# Substitutions in a minibinder against a Bacteroidota toxin

The binder covered a surface of the toxin where two helices flank a patch of strands and loops. This surface mixed aromatic side chains with basic, acidic and polar ones. The target, a toxin from an unclassified Bacteroidota, may be one domain of a larger protein, and the binder was a helical miniprotein of 86 residues.

Target sequence: MKLSDHAKFKLEIYNISELKIINTCRMSAAEYFDKLEGSHIKIIEIQKKLFAVVYNKESQLIITVYKTDLKTIKNRQKIKDGFNI

Starting binder: MIEEIKKFKRRAKYVKYYLNKKDYEEAFFEFDRFIDVVLDHEGILGLGDVRSRITKAMKNVEALRELVDELLQKADEVLKKLEASQ

In silico complex, binder last:
Amino acid sequence: MKLSDHAKFKLEIYNISELKIINTCRMSAAEYFDKLEGSHIKIIEIQKKLFAVVYNKESQLIITVYKTDLKTIKNRQKIKDGFNI
Amino acid sequence: MIEEIKKFKRRAKYVKYYLNKKDYEEAFFEFDRFIDVVLDHEGILGLGDVRSRITKAMKNVEALRELVDELLQKADEVLKKLEASQ
Repeated sequence: MKLSDHAKFKLEIYNISELKIINTCRMSAAEYFDKLEGSHIKIIEIQKKLFAVVYNKESQLIITVYKTDLKTIKNRQKIKDGFNI
Repeated sequence: MIEEIKKFKRRAKYVKYYLNKKDYEEAFFEFDRFIDVVLDHEGILGLGDVRSRITKAMKNVEALRELVDELLQKADEVLKKLEASQ
């Protein structure tokens, strides 16, 4: 996996290394498909915080990263155009 | 373009709404998701040094408010020019 310029900037804000994100993503089995964005999302935990990693599966590019929580994930699973289980 | 800038403005207003309610957790949560859109609009809005401003805004409520107010002002300026040229 490689990171977009946006993803690199977001990791600087969070103070998380690129290697840490890549390695945690490779070990994670929590994958979803975001029907609204048309993108694949991995949910990862770093330092007891949850992050959504938006990536393009074909190119293996990490497009962006954002903070999330269990409540938001559960809400997205309930909506038709949200996360696919 | 006009609809894209209107959508941008709506996103910025959403952050401002939470700031005005003093719901700072939701304000930062919403802004975090908005960052990528802000980065994509640096050029059209004429923002200058936007990454430094975003970094500060993620750390400080007043910095976030100042940035959001500027985003709204710049979006309004762009919309005025675009609508006048129709």

All structures and effects on binding described here came from computational prediction, not from experiments. Each mutant was built on the current lead, the best design up to that point, and compared with it.

## Mutant 1: glutamate 26 to glutamine

Glu26, in the binder's second helix, had no steady contact with the target. Predicted affinity rose with the substitution, and this mutant became the current lead. Gln26 made no steady contact either, so any benefit from removing the charge was presumably indirect.

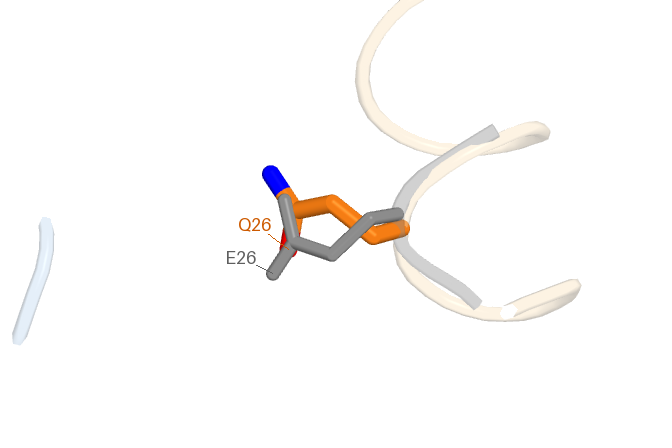
Glutamate 26 to glutamine, with no target residue near enough to draw; close-ups show the old side chain in gray, the new one in orange and target residues in blue. Only one of the repeated predictions is pictured each time, with dashes for its possible hydrogen bonds; the discussion ignores those that don't recur across predictions.

## Mutant 2: aspartate 32 to isoleucine

Asp32, in helix 2, formed a salt bridge and a backbone hydrogen bond with the target's Lys10. It also hydrogen-bonded to the target's Tyr14 and Lys67 backbone, and lay against Tyr66. Predicted affinity fell sharply, and the lead was kept. The mutant could not be placed reliably on the target, probably because a hydrocarbon side chain cannot satisfy this cluster of hydrogen-bond donors.

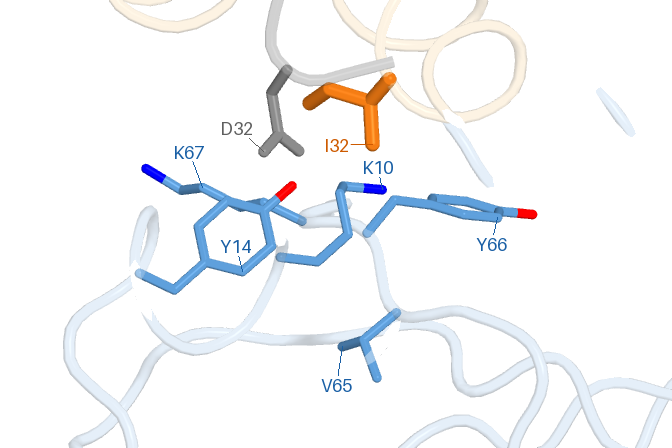
Aspartate 32 to isoleucine, with target Lys10, Tyr14, Val65, Tyr66 and Lys67.

## Mutant 3: aspartate 40 to lysine

In the current lead, Asp40 of helix 2 only grazed the target's His6. Lysine caused a large fall in predicted affinity and was dropped. No dependable binding arrangement emerged. So light a contact hardly explained the loss, though a long, positive side chain may have been unwelcome near the histidine.

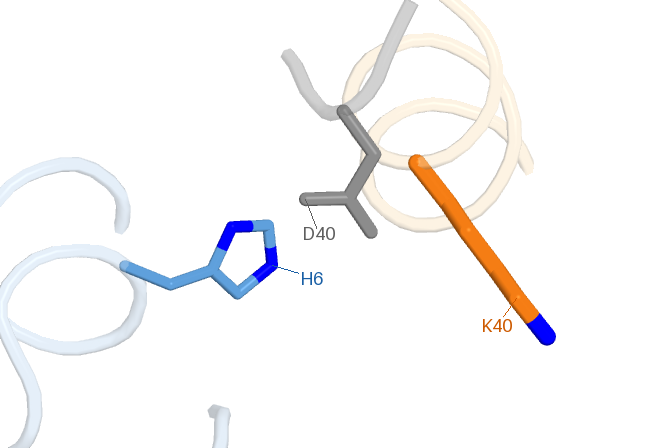
Aspartate 40 to lysine, beside target His6.

## Mutant 4: phenylalanine 29 to leucine and arginine 51 to lysine

Phe29, in helix 2, rested on the target's Thr68 and Thr72. Arg51, in helix 3, paired with the target's Asp5 and lay against Phe9. With both substitutions, predicted affinity fell steeply, and neither was kept.

Leu29 touched the target's Lys67 instead of the threonines, while Lys51 retained Phe9 but lost the salt bridge. The binder's Glu25 also came near the like-charged target Asp69. Either substitution could have been responsible.

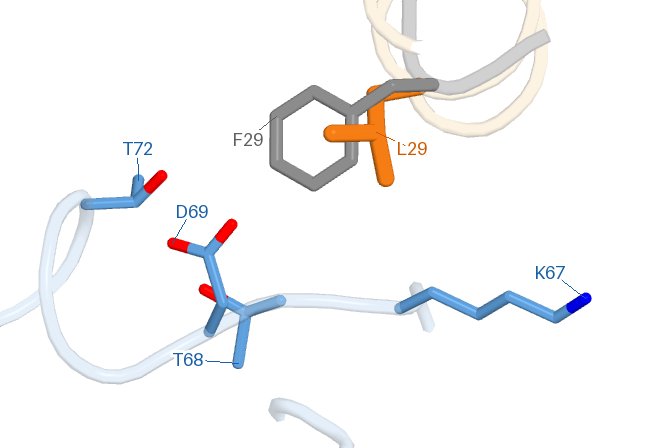
Phenylalanine 29 to leucine, with target Lys67, Thr68, Asp69 and Thr72.

## Mutant 5: aspartate 36 to asparagine

Asp36, in helix 2, hydrogen-bonded to the target's His6 and Thr64 and formed a salt bridge with Lys10. The amide raised predicted affinity, making this the current lead.

Asn36 kept the hydrogen bond to His6 and sat against His6 and Thr64, without the salt bridge. Lys7 and Arg11 of binder helix 1 now reached the target's Leu36, with Lys7 bonding to its backbone. Binder Phe29 lost target Thr72, and binder Ile35 lost target Phe9. A neutral amide may have been easier to bury here, especially as binder Asp32 already countered the charge of Lys10.

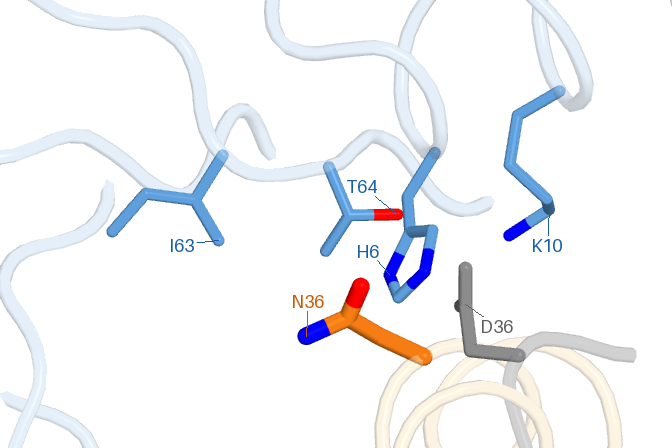
Aspartate 36 to asparagine, with target His6, Lys10, Ile63 and Thr64.

## Mutant 6: glutamate 30 to lysine

Glu30, in helix 2, formed a salt bridge with the target's Arg76. Reversing its charge sent predicted affinity far below that of the lead, which stood. Lys30 found no steady partner, and helix 1 lost its contacts with target Leu36, despite small gains along helix 2. Replacing attraction to Arg76 with repulsion was the likely cause.

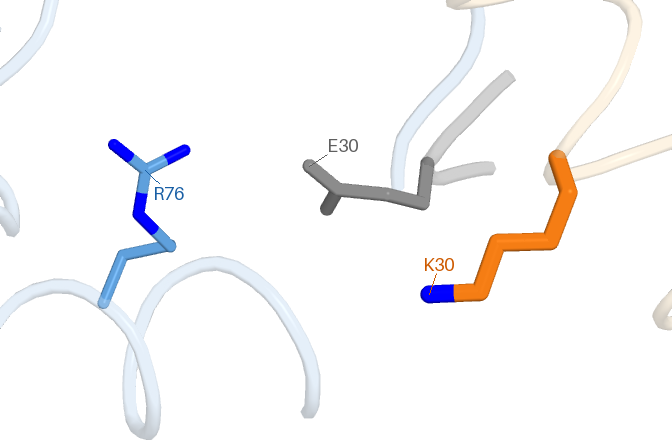
Glutamate 30 to lysine, beside target Arg76.

## Mutant 7: arginine 33 to glutamate

Arg33, in helix 2, paired with the target's Asp34, hydrogen-bonded to the Asp81 backbone and lay against Leu36, Tyr66 and the like-charged Arg76. Predicted affinity dropped heavily, and the substitution was discarded.

Glu33 gained a salt bridge to Arg76 and still touched Tyr66, but it put a negative charge beside Asp34. The Asp81 bond and the contacts with Leu36 disappeared. Relieving one repulsion apparently could not repay the loss of arginine's reach and other partners.

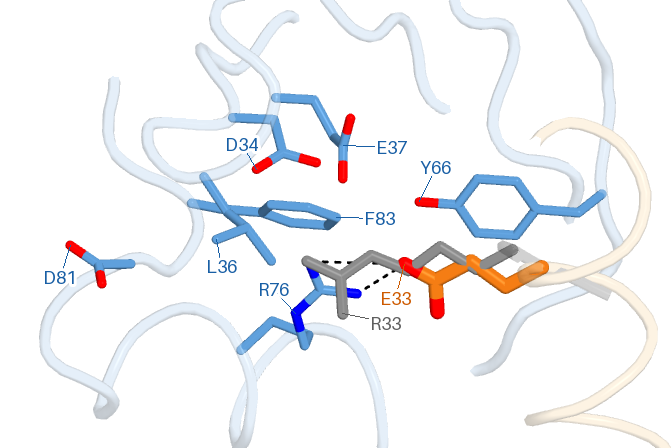
Arginine 33 to glutamate, with target residues including Asp34, Leu36, Tyr66, Arg76 and Asp81.

## Mutant 8: isoleucine 35 to valine and alanine 63 to valine

Ile35, in helix 2, leaned on the target's Lys10, whereas Ala63, in helix 4, had no steady target contact. Together the substitutions brought a rise in predicted affinity, and both entered the current lead. Val35 still touched Lys10, and Val63 stayed clear of the target. Packing within the binder may have improved, but the contacts offered no explanation, and neither substitution could be credited alone.

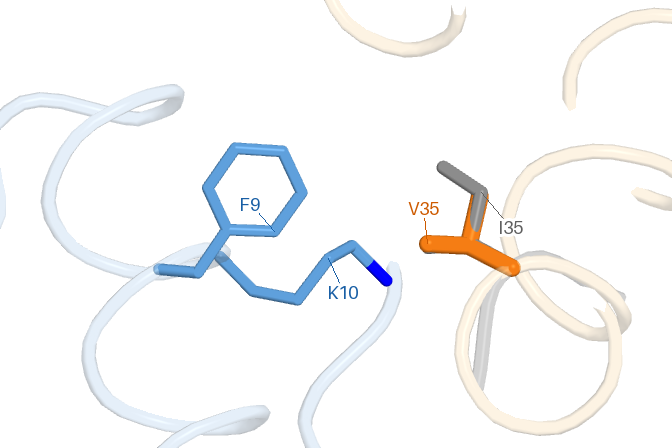
Isoleucine 35 to valine, with target Phe9 and Lys10.

## Mutant 9: arginine 11 to aspartate and phenylalanine 29 to leucine

Arg11, in helix 1, touched the target's Leu36 and paired with Glu37. Phe29 by now lay across the target's Lys67, Thr68 and Asp69. The result was a steep fall in predicted affinity, so the lead was unchanged.

Asp11 faced the like charge of Glu37, which paired with binder Lys7 instead, and Leu29 reached only Lys67. The binder's Arg10 and Tyr14 lost their bonds to target Asp81. Repulsion and reduced packing were both plausible causes, and this mutant could not separate them.

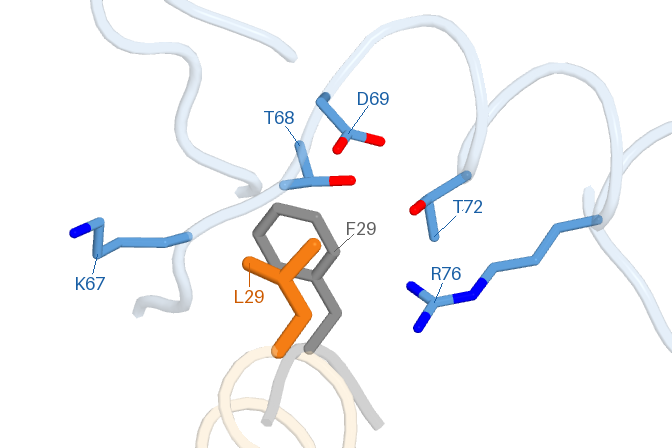
Phenylalanine 29 to leucine, with target Lys67, Thr68, Asp69, Thr72 and Arg76.

## Mutant 10: phenylalanine 29 to tyrosine

This substitution added a hydroxyl to the ring that covered target Lys67, Thr68 and Asp69. Predicted affinity fell a long way, and phenylalanine stayed.

Tyr29 shifted onto the target's Tyr66, Thr68 and Thr72 and hydrogen-bonded to Arg76. Meanwhile, binder Lys7 lost target Leu36 and binder Arg10 lost target Asp81. Accommodating the hydroxyl may have tilted the binder at the expense of helix 1.

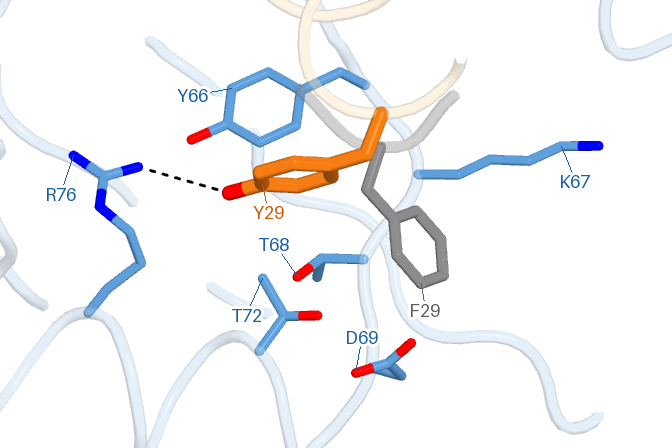
Phenylalanine 29 to tyrosine, with target Tyr66, Lys67, Thr68, Asp69, Thr72 and Arg76.

## Mutant 11: arginine 51 to isoleucine

In the current lead, the only steady target contact of Arg51 was with the ring of Phe9. Isoleucine lowered predicted affinity greatly and was set aside. The prediction gave no trustworthy complex. A short, branched side chain probably could not replace a long, positive one lying against an aromatic ring near target Asp5.

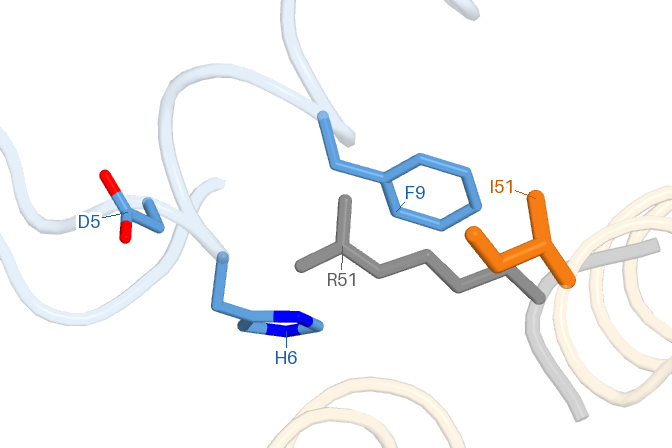
Arginine 51 to isoleucine, with target Asp5, His6 and Phe9.

## Mutant 12: aspartate 32 to asparagine

Asp32 still linked the target's Lys10, Tyr14, Tyr66 and Lys67 backbone. A large fall in predicted affinity followed, leaving the lead in place. As with isoleucine, the binder's position became uncertain. Asparagine preserves size and polarity, so the site appeared to need the charged carboxylate itself.

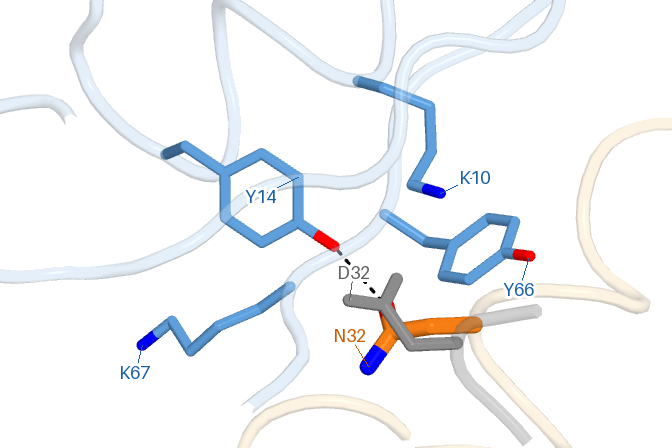
Aspartate 32 to asparagine, with target Lys10, Tyr14, Tyr66 and Lys67.

## Mutant 13: tyrosine 18 to histidine

Tyr18, in helix 1, made no steady target contact. Predicted affinity fell markedly, and the mutant was not carried forward. His18 had no target partner either, but binder Lys7 and Arg10 lost their holds on target Leu36 and Asp81 as Phe29 shifted toward Tyr66 and Thr72. Tyrosine may have helped position helix 1, though direct contacts did not explain the result.

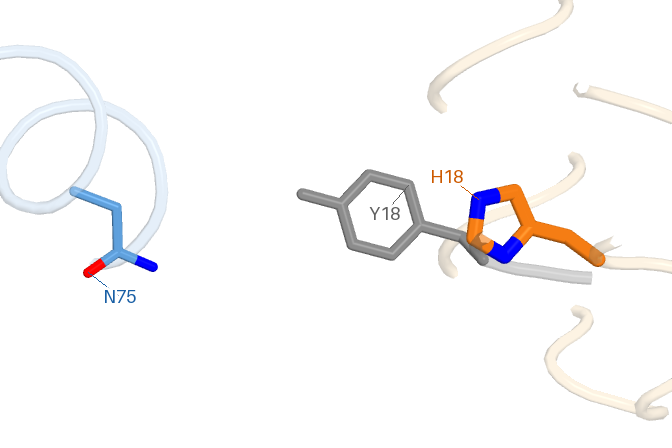
Tyrosine 18 to histidine, near target Asn75.

## Mutant 14: arginine 11 to valine

Arg11 lay against target Leu36 and formed a salt bridge with Glu37. Predicted affinity held roughly level, and the lead kept its arginine. Val11 preserved the Leu36 contact without the salt bridge, suggesting that this charge pair contributed little.

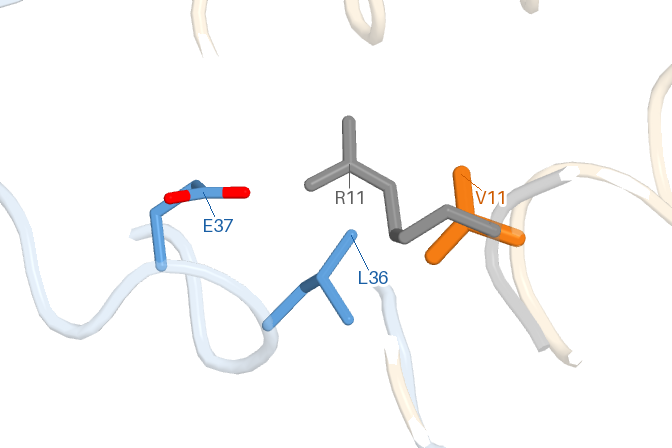
Arginine 11 to valine, with target Leu36 and Glu37.

## Mutant 15: arginine 33 to glycine and asparagine 36 to threonine

Arg33 spanned the target's Asp34, Tyr66, Arg76 and Asp81 backbone, while Asn36 bonded to His6 and touched Thr64. Predicted affinity plunged, and both substitutions were dropped. No reliable complex was obtained. Glycine removes the side chain and tends to loosen helices, and threonine may have been too short to bond to His6, but their shares of the loss were unknown.

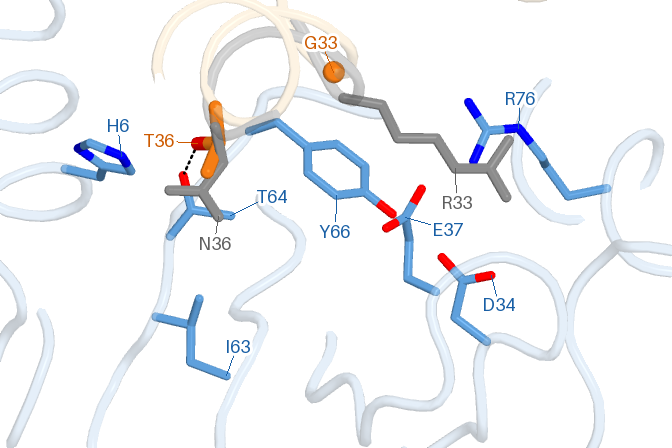
Arginine 33 to glycine and asparagine 36 to threonine, with target residues including His6, Asp34, Thr64, Tyr66 and Arg76.

## Mutant 16: asparagine 36 to valine

Asn36 sat against target His6 and Thr64, hydrogen-bonding to the histidine. With valine, predicted affinity fell substantially, and the lead remained.

Val36 touched the same residues but lacked the hydrogen bond, and helix 1 lost contacts with target Leu36 and Asp81. Taken with aspartate, this suggested that the site preferred a side chain that was neutral yet able to hydrogen-bond.

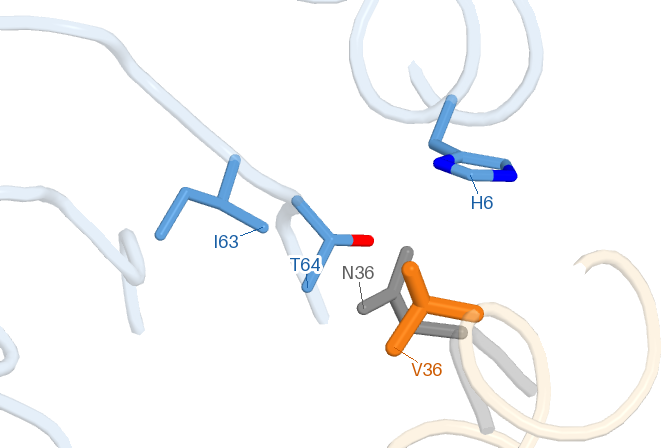
Asparagine 36 to valine, with target His6, Ile63 and Thr64.

## Mutant 17: arginine 51 to phenylalanine

This substitution put an aromatic ring where Arg51 met the target's Phe9. The fall in predicted affinity was large, and arginine was retained. The binder had no well-defined placement. As with isoleucine, hydrophobic bulk seemed a poor replacement for arginine's length and charge.

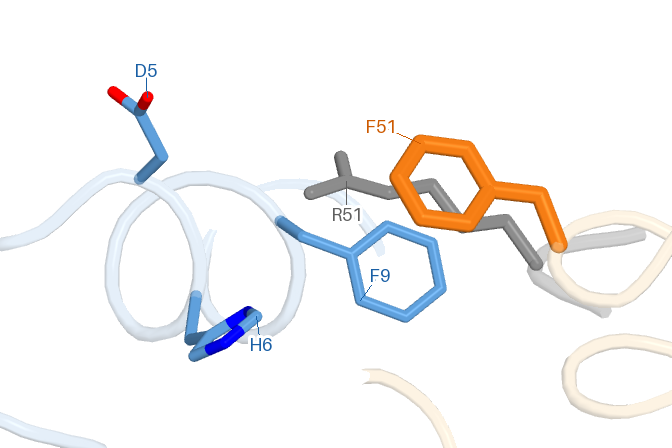
Arginine 51 to phenylalanine, with target Asp5, His6 and Phe9.

## The resulting design

The best design was mutant 8, which carried glutamate 26 to glutamine, isoleucine 35 to valine, aspartate 36 to asparagine and alanine 63 to valine. Its predicted affinity was far above that of the starting binder, and its interface was modelled with confidence. In this complex, Gln26 hydrogen-bonded to the target's Thr72.

Final binder: MIEEIKKFKRRAKYVKYYLNKKDYEQAFFEFDRFVNVVLDHEGILGLGDVRSRITKAMKNVEVLRELVDELLQKADEVLKKLEASQ

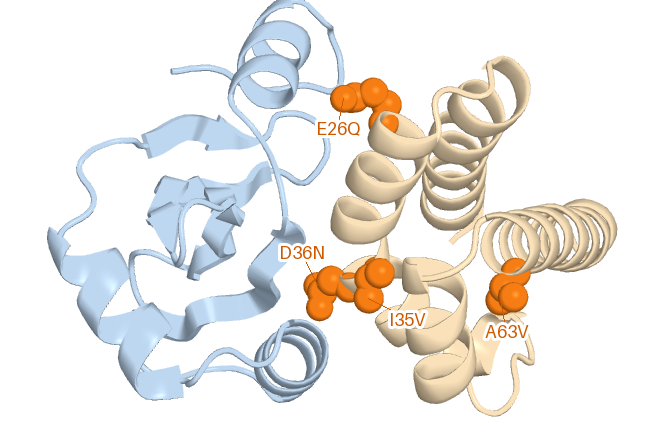
The whole final complex, with the target in pale blue, the binder in pale orange and side chains that differ from the start as orange spheres.

## What the predictions favored

Binder helix 2 carried most of the interface. The predictions favored aspartate at 32 for target Lys10 and Tyr14, arginine at 33 for Asp34 and the Asp81 backbone, and glutamate at 30 for Arg76. They preferred a neutral amide at 36 beside His6, glutamine over glutamate at 26, and phenylalanine at 29 across Lys67 to Asp69. Valines at 35 and 63 were favored as a pair.

On one flank, binder Arg51 met target Phe9, alongside the unvaried Leu39 and Ile54, while Met58 covered target Lys10, Ile13 and Tyr14. On the other, helix 1 reached target Leu36 and Asp81, contacts that often slipped in poorer mutants. Position 11 accepted either arginine or valine.

The predictions argued against reversing the charge at 30, 33 or 40, neutralizing Asp32, adding a hydroxyl to Phe29, placing hydrophobic side chains at 36 or 51, and exchanging Tyr18 for histidine. A new salt bridge or hydrogen bond was not enough when it came at the cost of the surrounding contacts.